The target is a bacterial polymer-forming cytoskeletal protein.

Target sequence: MANTTIGSSIVIEGEITSQEAVVVQGTVKGKIETSQSVFVENSATVEADVTGESVEVSGNVTGNVDAQTRVEIKAEGSMVGDVKSPRILIADGARYKGSIDMGQ

Starting nanobody, numbered sequentially along the chain: QVQLVESGGGLVQPRGSLRLSCAASGFTAGIRSVSWYRQAPGKEREMVSTIKRFSGETNYSDSVKGRFTISRDNAKNTVYLHMNSLKPEDTAVYYCNAEGFSDSPWGQGTQVTVSS

This is the structural model for those sequences.
Amino acid sequence: MANTTIGSSIVIEGEITSQEAVVVQGTVKGKIETSQSVFVENSATVEADVTGESVEVSGNVTGNVDAQTRVEIKAEGSMVGDVKSPRILIADGARYKGSIDMGQ
Amino acid sequence: QVQLVESGGGLVQPRGSLRLSCAASGFTAGIRSVSWYRQAPGKEREMVSTIKRFSGETNYSDSVKGRFTISRDNAKNTVYLHMNSLKPEDTAVYYCNAEGFSDSPWGQGTQVTVSS
């Protein structure tokens, strides 16, 4: 299973378009769009709108998230933005501010 | 930084129609809604219409309900205001505003003049 990893020392200002899973350990500002899952790891700072099949947040996200199947904000995760996803899981300890549209 | 550019204003006769556009460019991350406002000479800026990004929910001021329609084209990052049955009272500079979580930038405005 192929994925694309943005390492912890990397800073991207721009748009990422992929057909693979995207693992973010560094900094992305702008837009992330993939047909597969997005993983925002503990070390990551994402200031971007994110579109994926599923999105998992363990780091920091500022931006709107559109997921085909689910969004999960882990206990160490922090997100400010609106979410569109049929399912959402916000773990105990996670920080979230925004509105959620579950499509129903 | 998000930049908003309005276009489509002009001179139109009463009962005429006009379509305004608000194009967004730059870092559009985190925009929650886009609104149209207008300001006539000597008056305070007033809300005209709003559209929310994800839900698509729209709201209109009472003075424009049934005459104006807000819509958006996500592929072009553009929001439109379709104005029908225009009246001299609609004469104003029309501004768009993008609401984010920490920043709510404005466009430069486009003049709409409804002449007798």
């Amino acid at each position: 299973m192929a994925n694309t990893t943005i390492g912890s020392s990397i800073v991207i200002e721009g748009e990422i378009t992929s057909q693979e899973a995207v693992v973010v350990q560094g900094t992305v500002k702008g837009k992330i769009e993939t047909s597969q899952s997005v993983f925002v790891e503990n070390s990551a700072t994402v200031e971007a709108d994110v579109t994926g099949e599923s999105v998992e947040v363990s780091g920091n996200v500022t931006g709107n998230v559109d997921a085909q199947t689910r969004v999960e904000i882990k206990a160490e995760g922090s997100m400010v933005g609106d979410v569109k996803s049929p399912r959402i899981l916000i773990a105990d300890g996670a920080r979230y501010k925004g509105s959620i549209d579950m499509g129903q | 930084q998000v930049q908003l550019v309005e276009s489509g204003g002009g001179l139109v006769q009463p009962r005429g129609s006009l379509r305004l556009s608000c194009a967004a460019s730059g870092f559009t991350a985190g925009i929650r809604s886009v609104s149209w406002y207008r300001q006539a000479p000597g008056k305070e800026r007033e809300m005209v219409s709003t559209i929310k990004r994800f839900s698509g929910e729209t709201n209109y001021s009472d003075s424009v309900k049934g005459r104006f329609t807000i819509s958006r084209d996500n592929a072009k990052n553009t929001v439109y205001l379709h104005m029908n049955s225009l009246k001299p009272e609609d004469t104003a500079v029309y501004y768009c505003n993008a609401e984010g979580f920490s920043d709510s930038p404005w466009g430069q405005g486009t003049q709409v003049t409804v002449s007798s």

Nothing here is measured; the structures and the binding outcomes are all computational predictions.

The I31N variant of the binder loses a great deal of predicted affinity against the starting design. I31, in CDR1, hydrogen-bonds through its backbone to the target's N64, and with asparagine there the complex has no reliable pose. Asparagine offers the same backbone groups, so I suspect the hydrophobic side chain helps hold the loop in position.

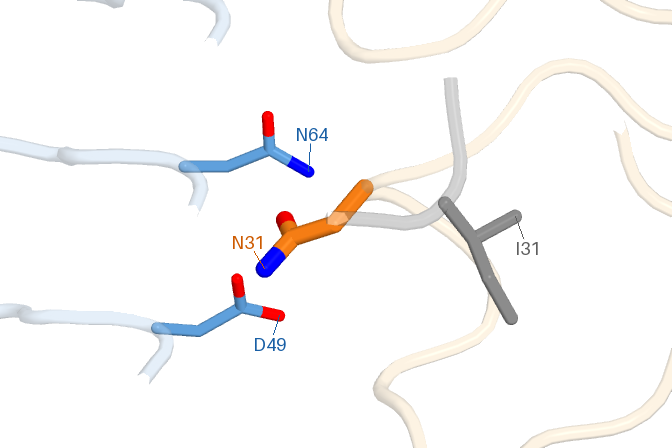
I31N laid onto the starting pose, with the old side chain gray, the new one orange and target residues D49 and N64 blue. Here and below, any dashes link polar atoms that lie close in one sampled model; the description keeps to bonds found in a majority of the models.

What R32V produces is much weaker predicted binding than the start. In CDR1, R32 forms a salt bridge with the target's D82 and a hydrogen bond to its S99. Valine is short and nonpolar, capable of neither, and the variant cannot be placed with confidence.

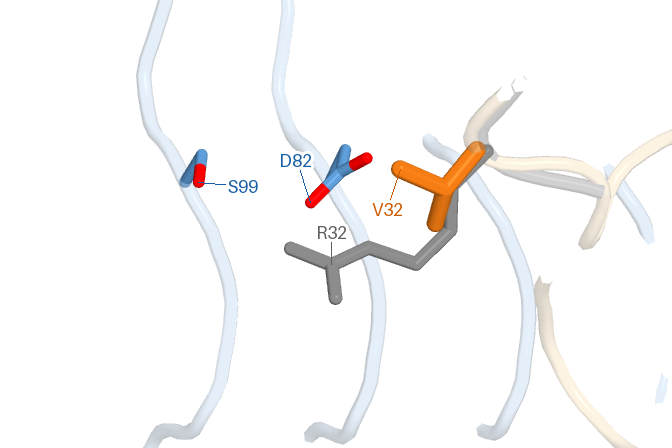
R32V overlaid on the starting pose, beside target residues D82 and S99.

If I had to sum up the prediction for R32S, it'd be far worse than the start. Again no convincing complex emerges. Serine can hydrogen-bond, but polarity alone seems insufficient: engaging the target's D82 probably takes arginine's length and charge. The starting design remains the current lead.

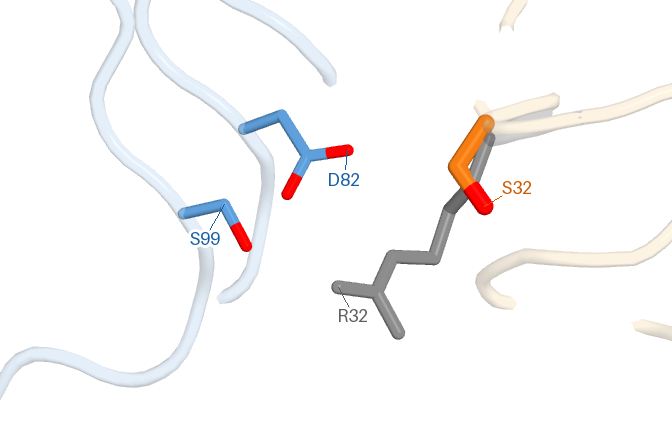
R32S on the starting pose, with target residues D82 and S99.

Consider F54I, which greatly improves predicted binding over the start. This CDR2 phenylalanine lies across the target's strands at N64, V65, D66, D82, V83 and K84, whereas isoleucine keeps to D66, D82 and K84. Elsewhere, the binder's F27 trades the target's G30 for E47, and its R32 loses the hydrogen bond to target S99. A smaller footprint hardly explains the gain, though a compact hydrophobic group may sit more comfortably here than a ring. F54I is carried forward as the current lead.

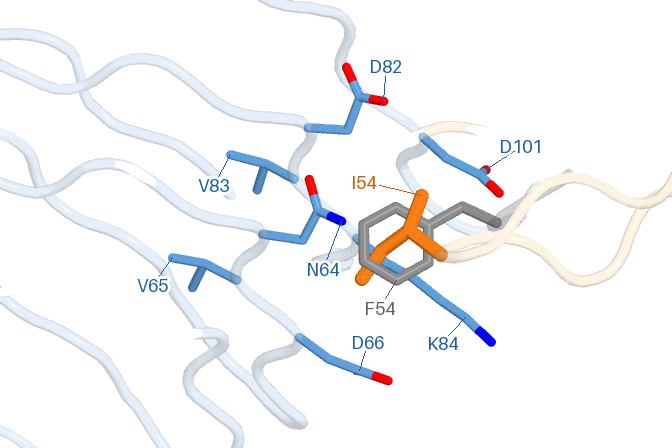
F54I among target residues N64, V65, D66, D82, V83, K84 and D101.

The E99D variant is predicted to lose much of the current lead's affinity. The binder's E99, in CDR3, has no persistent contact with the target, yet shortening it by a methylene leaves the binding mode uncertain. The contacts don't explain this; the glutamate may support the nanobody's own loop structure.

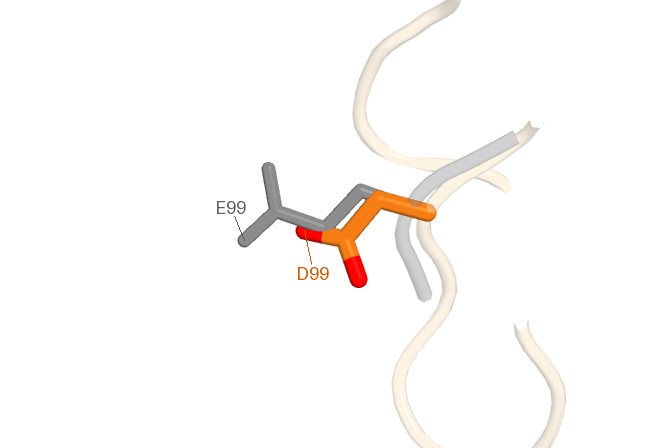
E99D, with no target residue near enough to draw.

What G30D produces is far weaker modelled binding. The binder's G30, in CDR1, makes a backbone hydrogen bond to the target's D49, and the aspartate variant finds no dependable pose. Adding a side chain could crowd this close approach or restrict the backbone, and a negative charge near D49 may add to the cost.

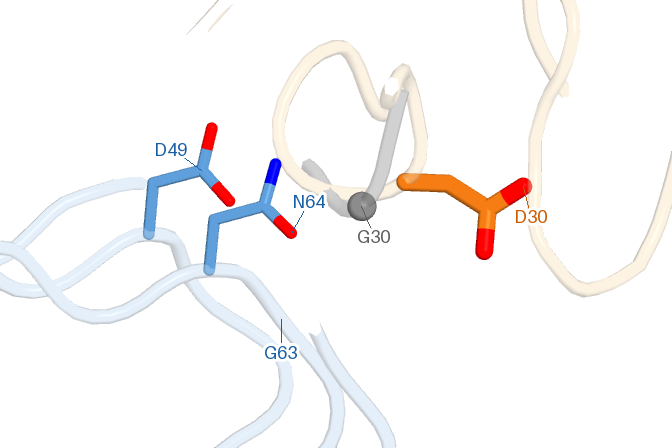
G30D superimposed on the earlier pose, near target residues D49, G63 and N64.

In a word, R53I is predicted to be worse, and by a wide margin. R53, in CDR2, forms a salt bridge with the target's D49 in the starting design, but in the current lead it only grazes D49 and N64. Even so, isoleucine leaves the complex poorly defined. Perhaps a positive charge helps near this acidic surface without needing a fixed partner.

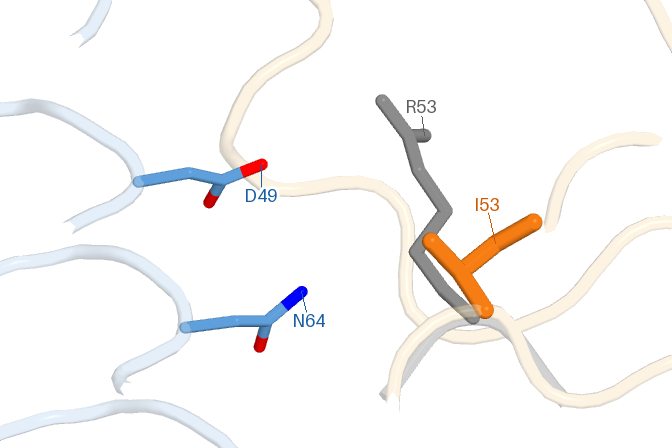
R53I laid onto the earlier pose, with target residues D49 and N64.

Consider F27Y, which sharply worsens computed binding. In the current lead this CDR1 ring rests against the target's K29 and E47; with tyrosine, no trustworthy arrangement appears. Only a hydroxyl has been added, so my guess is that it lacks either room or a hydrogen-bonding partner.

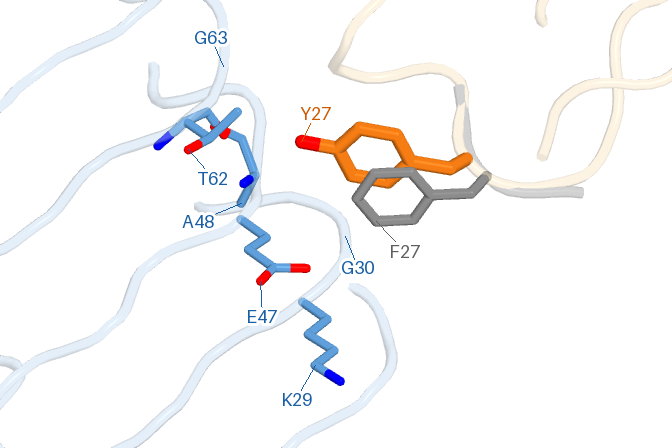
F27Y on the earlier pose, among target residues K29, G30, E47, A48, T62 and G63.

The I54K variant suffers a large loss of predicted affinity. The binder's I54 lies against the target's D66, D82 and K84, and although lysine could in principle pair with either aspartate, the design has no settled pose. The site seems to reward nonpolar packing, which even charged target residues can offer through their methylene groups.

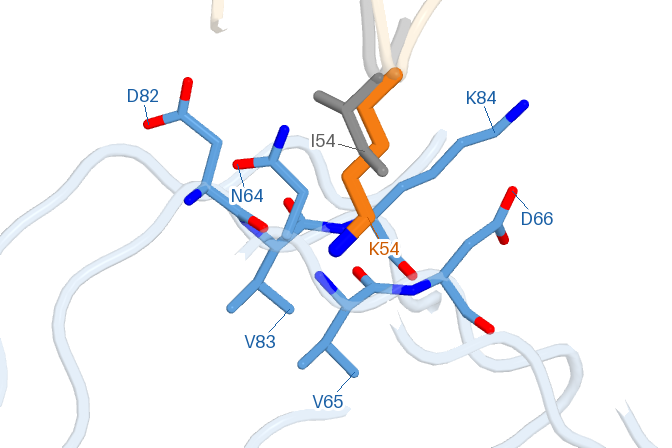
I54K overlaid on the earlier pose, with target residues N64 to D66 and D82 to K84.

What I54D produces is also much weaker predicted binding. The isoleucine's packing gives way to an uncertain complex, and repulsion from the target's D66 and D82 may contribute. Since both charges fail, the simpler inference is that this position needs a hydrophobic side chain of suitable shape.

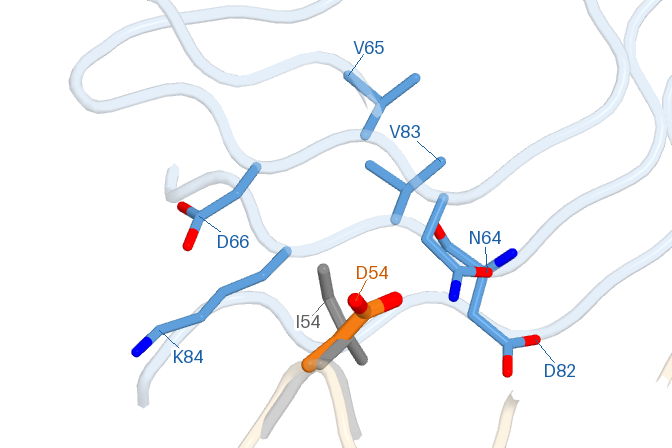
I54D on the earlier pose, with target residues N64 to D66 and D82 to K84.

If I had to sum up I31Q, I'd call it far worse in the prediction. The current lead has the backbone hydrogen bond from I31 to the target's N64, while this variant cannot be reliably positioned. Glutamine is longer than asparagine and fails as well, which points to lost hydrophobicity or branching more than to length.

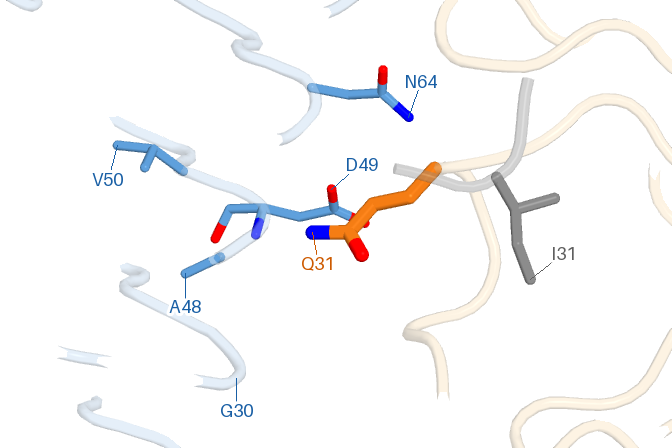
I31Q superimposed on the earlier pose, near target residues G30, A48, D49, V50 and N64.

Consider F101N, which is expected to weaken binding severely. F101, in CDR3, covers the target's V80, G81, D82, K97 and G98. Glycines leave the backbone exposed, offering a flat surface that suits an aromatic ring. Small, polar asparagine probably cannot cover it, and no clear binding mode remains.

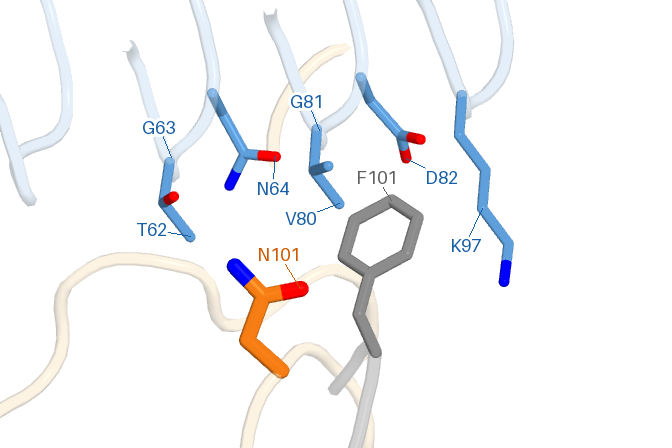
F101N with target residues including V80, G81, D82 and K97.

The R32H variant falls far below the current lead in predicted affinity. The binder's R32 still makes its salt bridge to the target's D82 in that lead, but with histidine the placement is unreliable. Histidine is shorter and mostly uncharged at neutral pH, so like valine and serine it presumably cannot replace the ion pair.

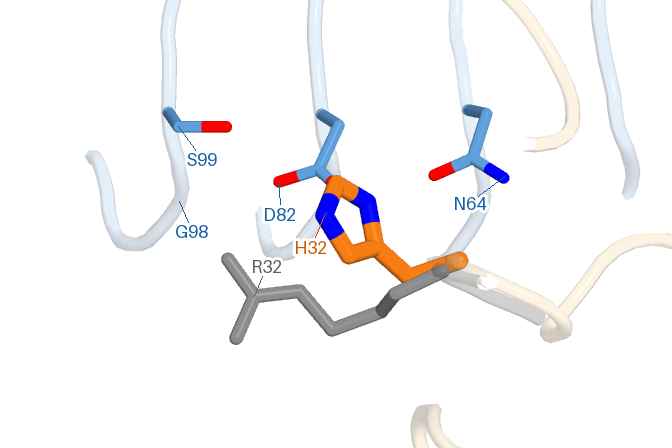
R32H laid onto the earlier pose, beside target residues N64, D82, G98 and S99.

What F101Q produces is a steep drop in modelled binding. The ring's contacts around the target's G81 and G98 give way to an ill-defined complex. Glutamine reaches further than asparagine, but a flexible amide still seems a poor substitute for a broad nonpolar face.

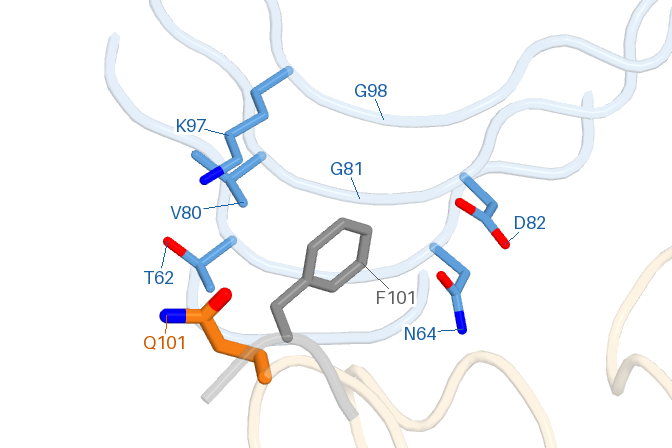
F101Q with target residues including V80, G81, D82, K97 and G98.

My word for G30T is worse, with a large predicted loss. Where the binder's glycine bonds through its backbone to the target's D49, threonine yields no credible pose. It is uncharged, so repulsion cannot be the whole story at this position; bulk or reduced backbone freedom would fit both this result and the aspartate one.

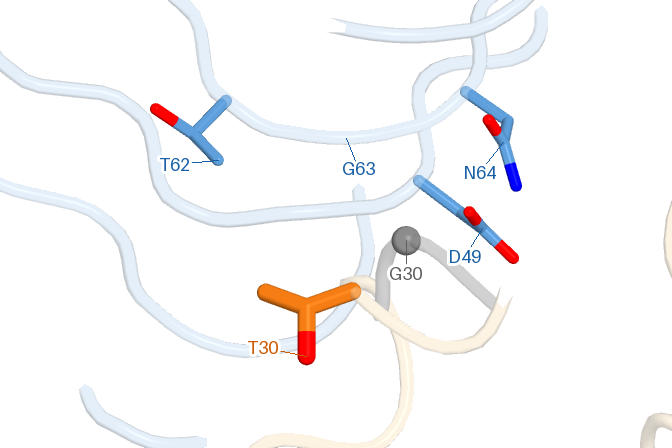
G30T near target residues D49, T62, G63 and N64.

Consider G30L, which makes predicted binding much worse. Here the complex is defined well enough to read: leucine touches the target's T62, and the backbone hydrogen bond to D49 is gone. The binder's A29 gains a backbone hydrogen bond to target N64, while its F101 loses contact with target D82. I infer that the loop shifts to fit the side chain, and that the new contacts don't repay the loss.

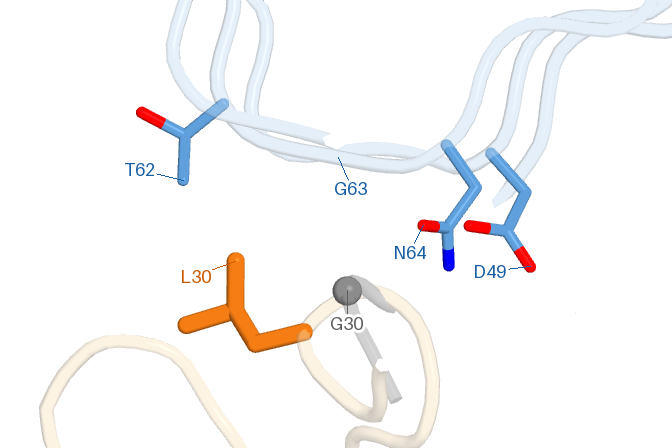
G30L beside target residues D49, T62, G63 and N64.

The G100R variant gains predicted affinity over the current lead. Neither glycine nor arginine at this CDR3 position makes a lasting contact with the target. Elsewhere, the binder's R32 recovers its hydrogen bond to target S99, its S55 comes to rest against target D101, and its F101 loses contact with target D82. The benefit looks indirect, perhaps from a stiffer loop or added positive charge, but the contacts don't settle it. G100R joins F54I in the current lead.

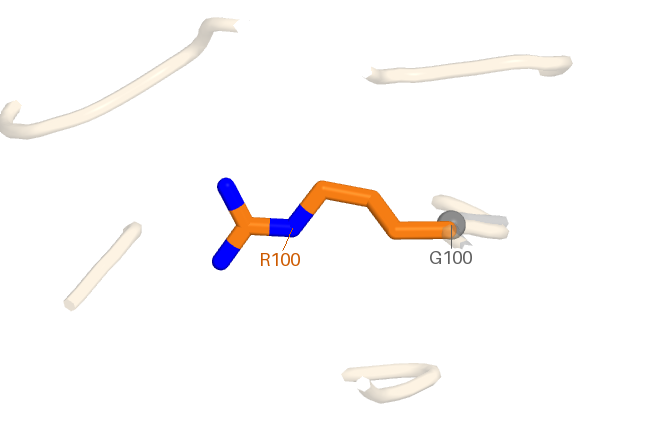
G100R, with no target residue close enough to show.

What G30S produces, on top of F54I and G100R, is far weaker predicted binding. The current lead retains the backbone hydrogen bond from its G30 to the target's D49, whereas the serine variant has no assured pose. Even this small side chain fails, suggesting that the position needs glycine itself.

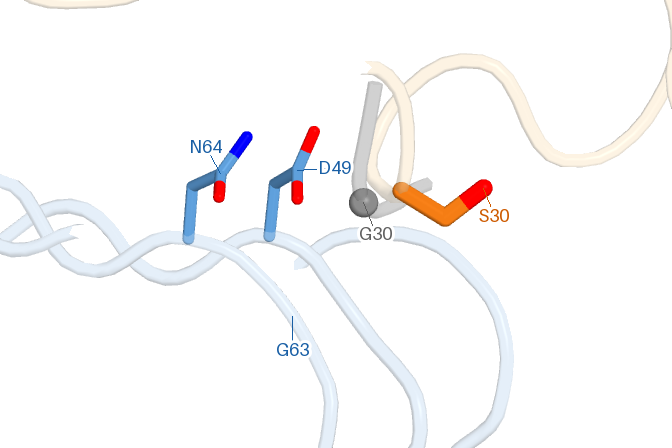
G30S overlaid on the earlier pose, with target residues D49, G63 and N64.

The best design overall carries F54I and G100R. Its interface is confidently modelled, and it is predicted to bind far better than the start.

Final sequence: QVQLVESGGGLVQPRGSLRLSCAASGFTAGIRSVSWYRQAPGKEREMVSTIKRISGETNYSDSVKGRFTISRDNAKNTVYLHMNSLKPEDTAVYYCNAERFSDSPWGQGTQVTVSS

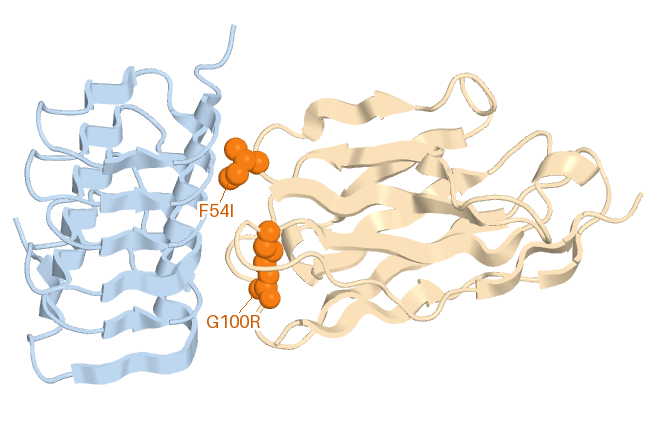
The whole final complex, with the target pale blue, the binder pale orange and the side chains changed by F54I and G100R as orange spheres.

Against this target, the predictions favor a binder whose CDR1 lies close along the strands, with backbone hydrogen bonds from G30 and I31 to the target's D49 and N64. They prefer glycine at binder position 30 and isoleucine over polar amides at 31. On one side, the binder's F27 meets target K29 and E47, and its A29 meets target A48. On the other, its R32 supplies a long, positive side chain for target D82 and S99.

In CDR2 they favor compact, hydrophobic isoleucine at 54, which in the final complex contacts the target's N64 and K84, with neighbouring S55 against target D101. In CDR3 they favor an aromatic ring at 101, over the target's V80, G81, K97 and G98. The binder's R53, E99 and R100 are also preferred despite little direct contact, so such positions should not be assumed free to vary. The changes to avoid, by these predictions, are a side chain at binder position 30, a hydroxyl on F27, loss of arginine at 32 or 53, a shorter acid at 99, charge at 54, and polar amides at 31 or 101.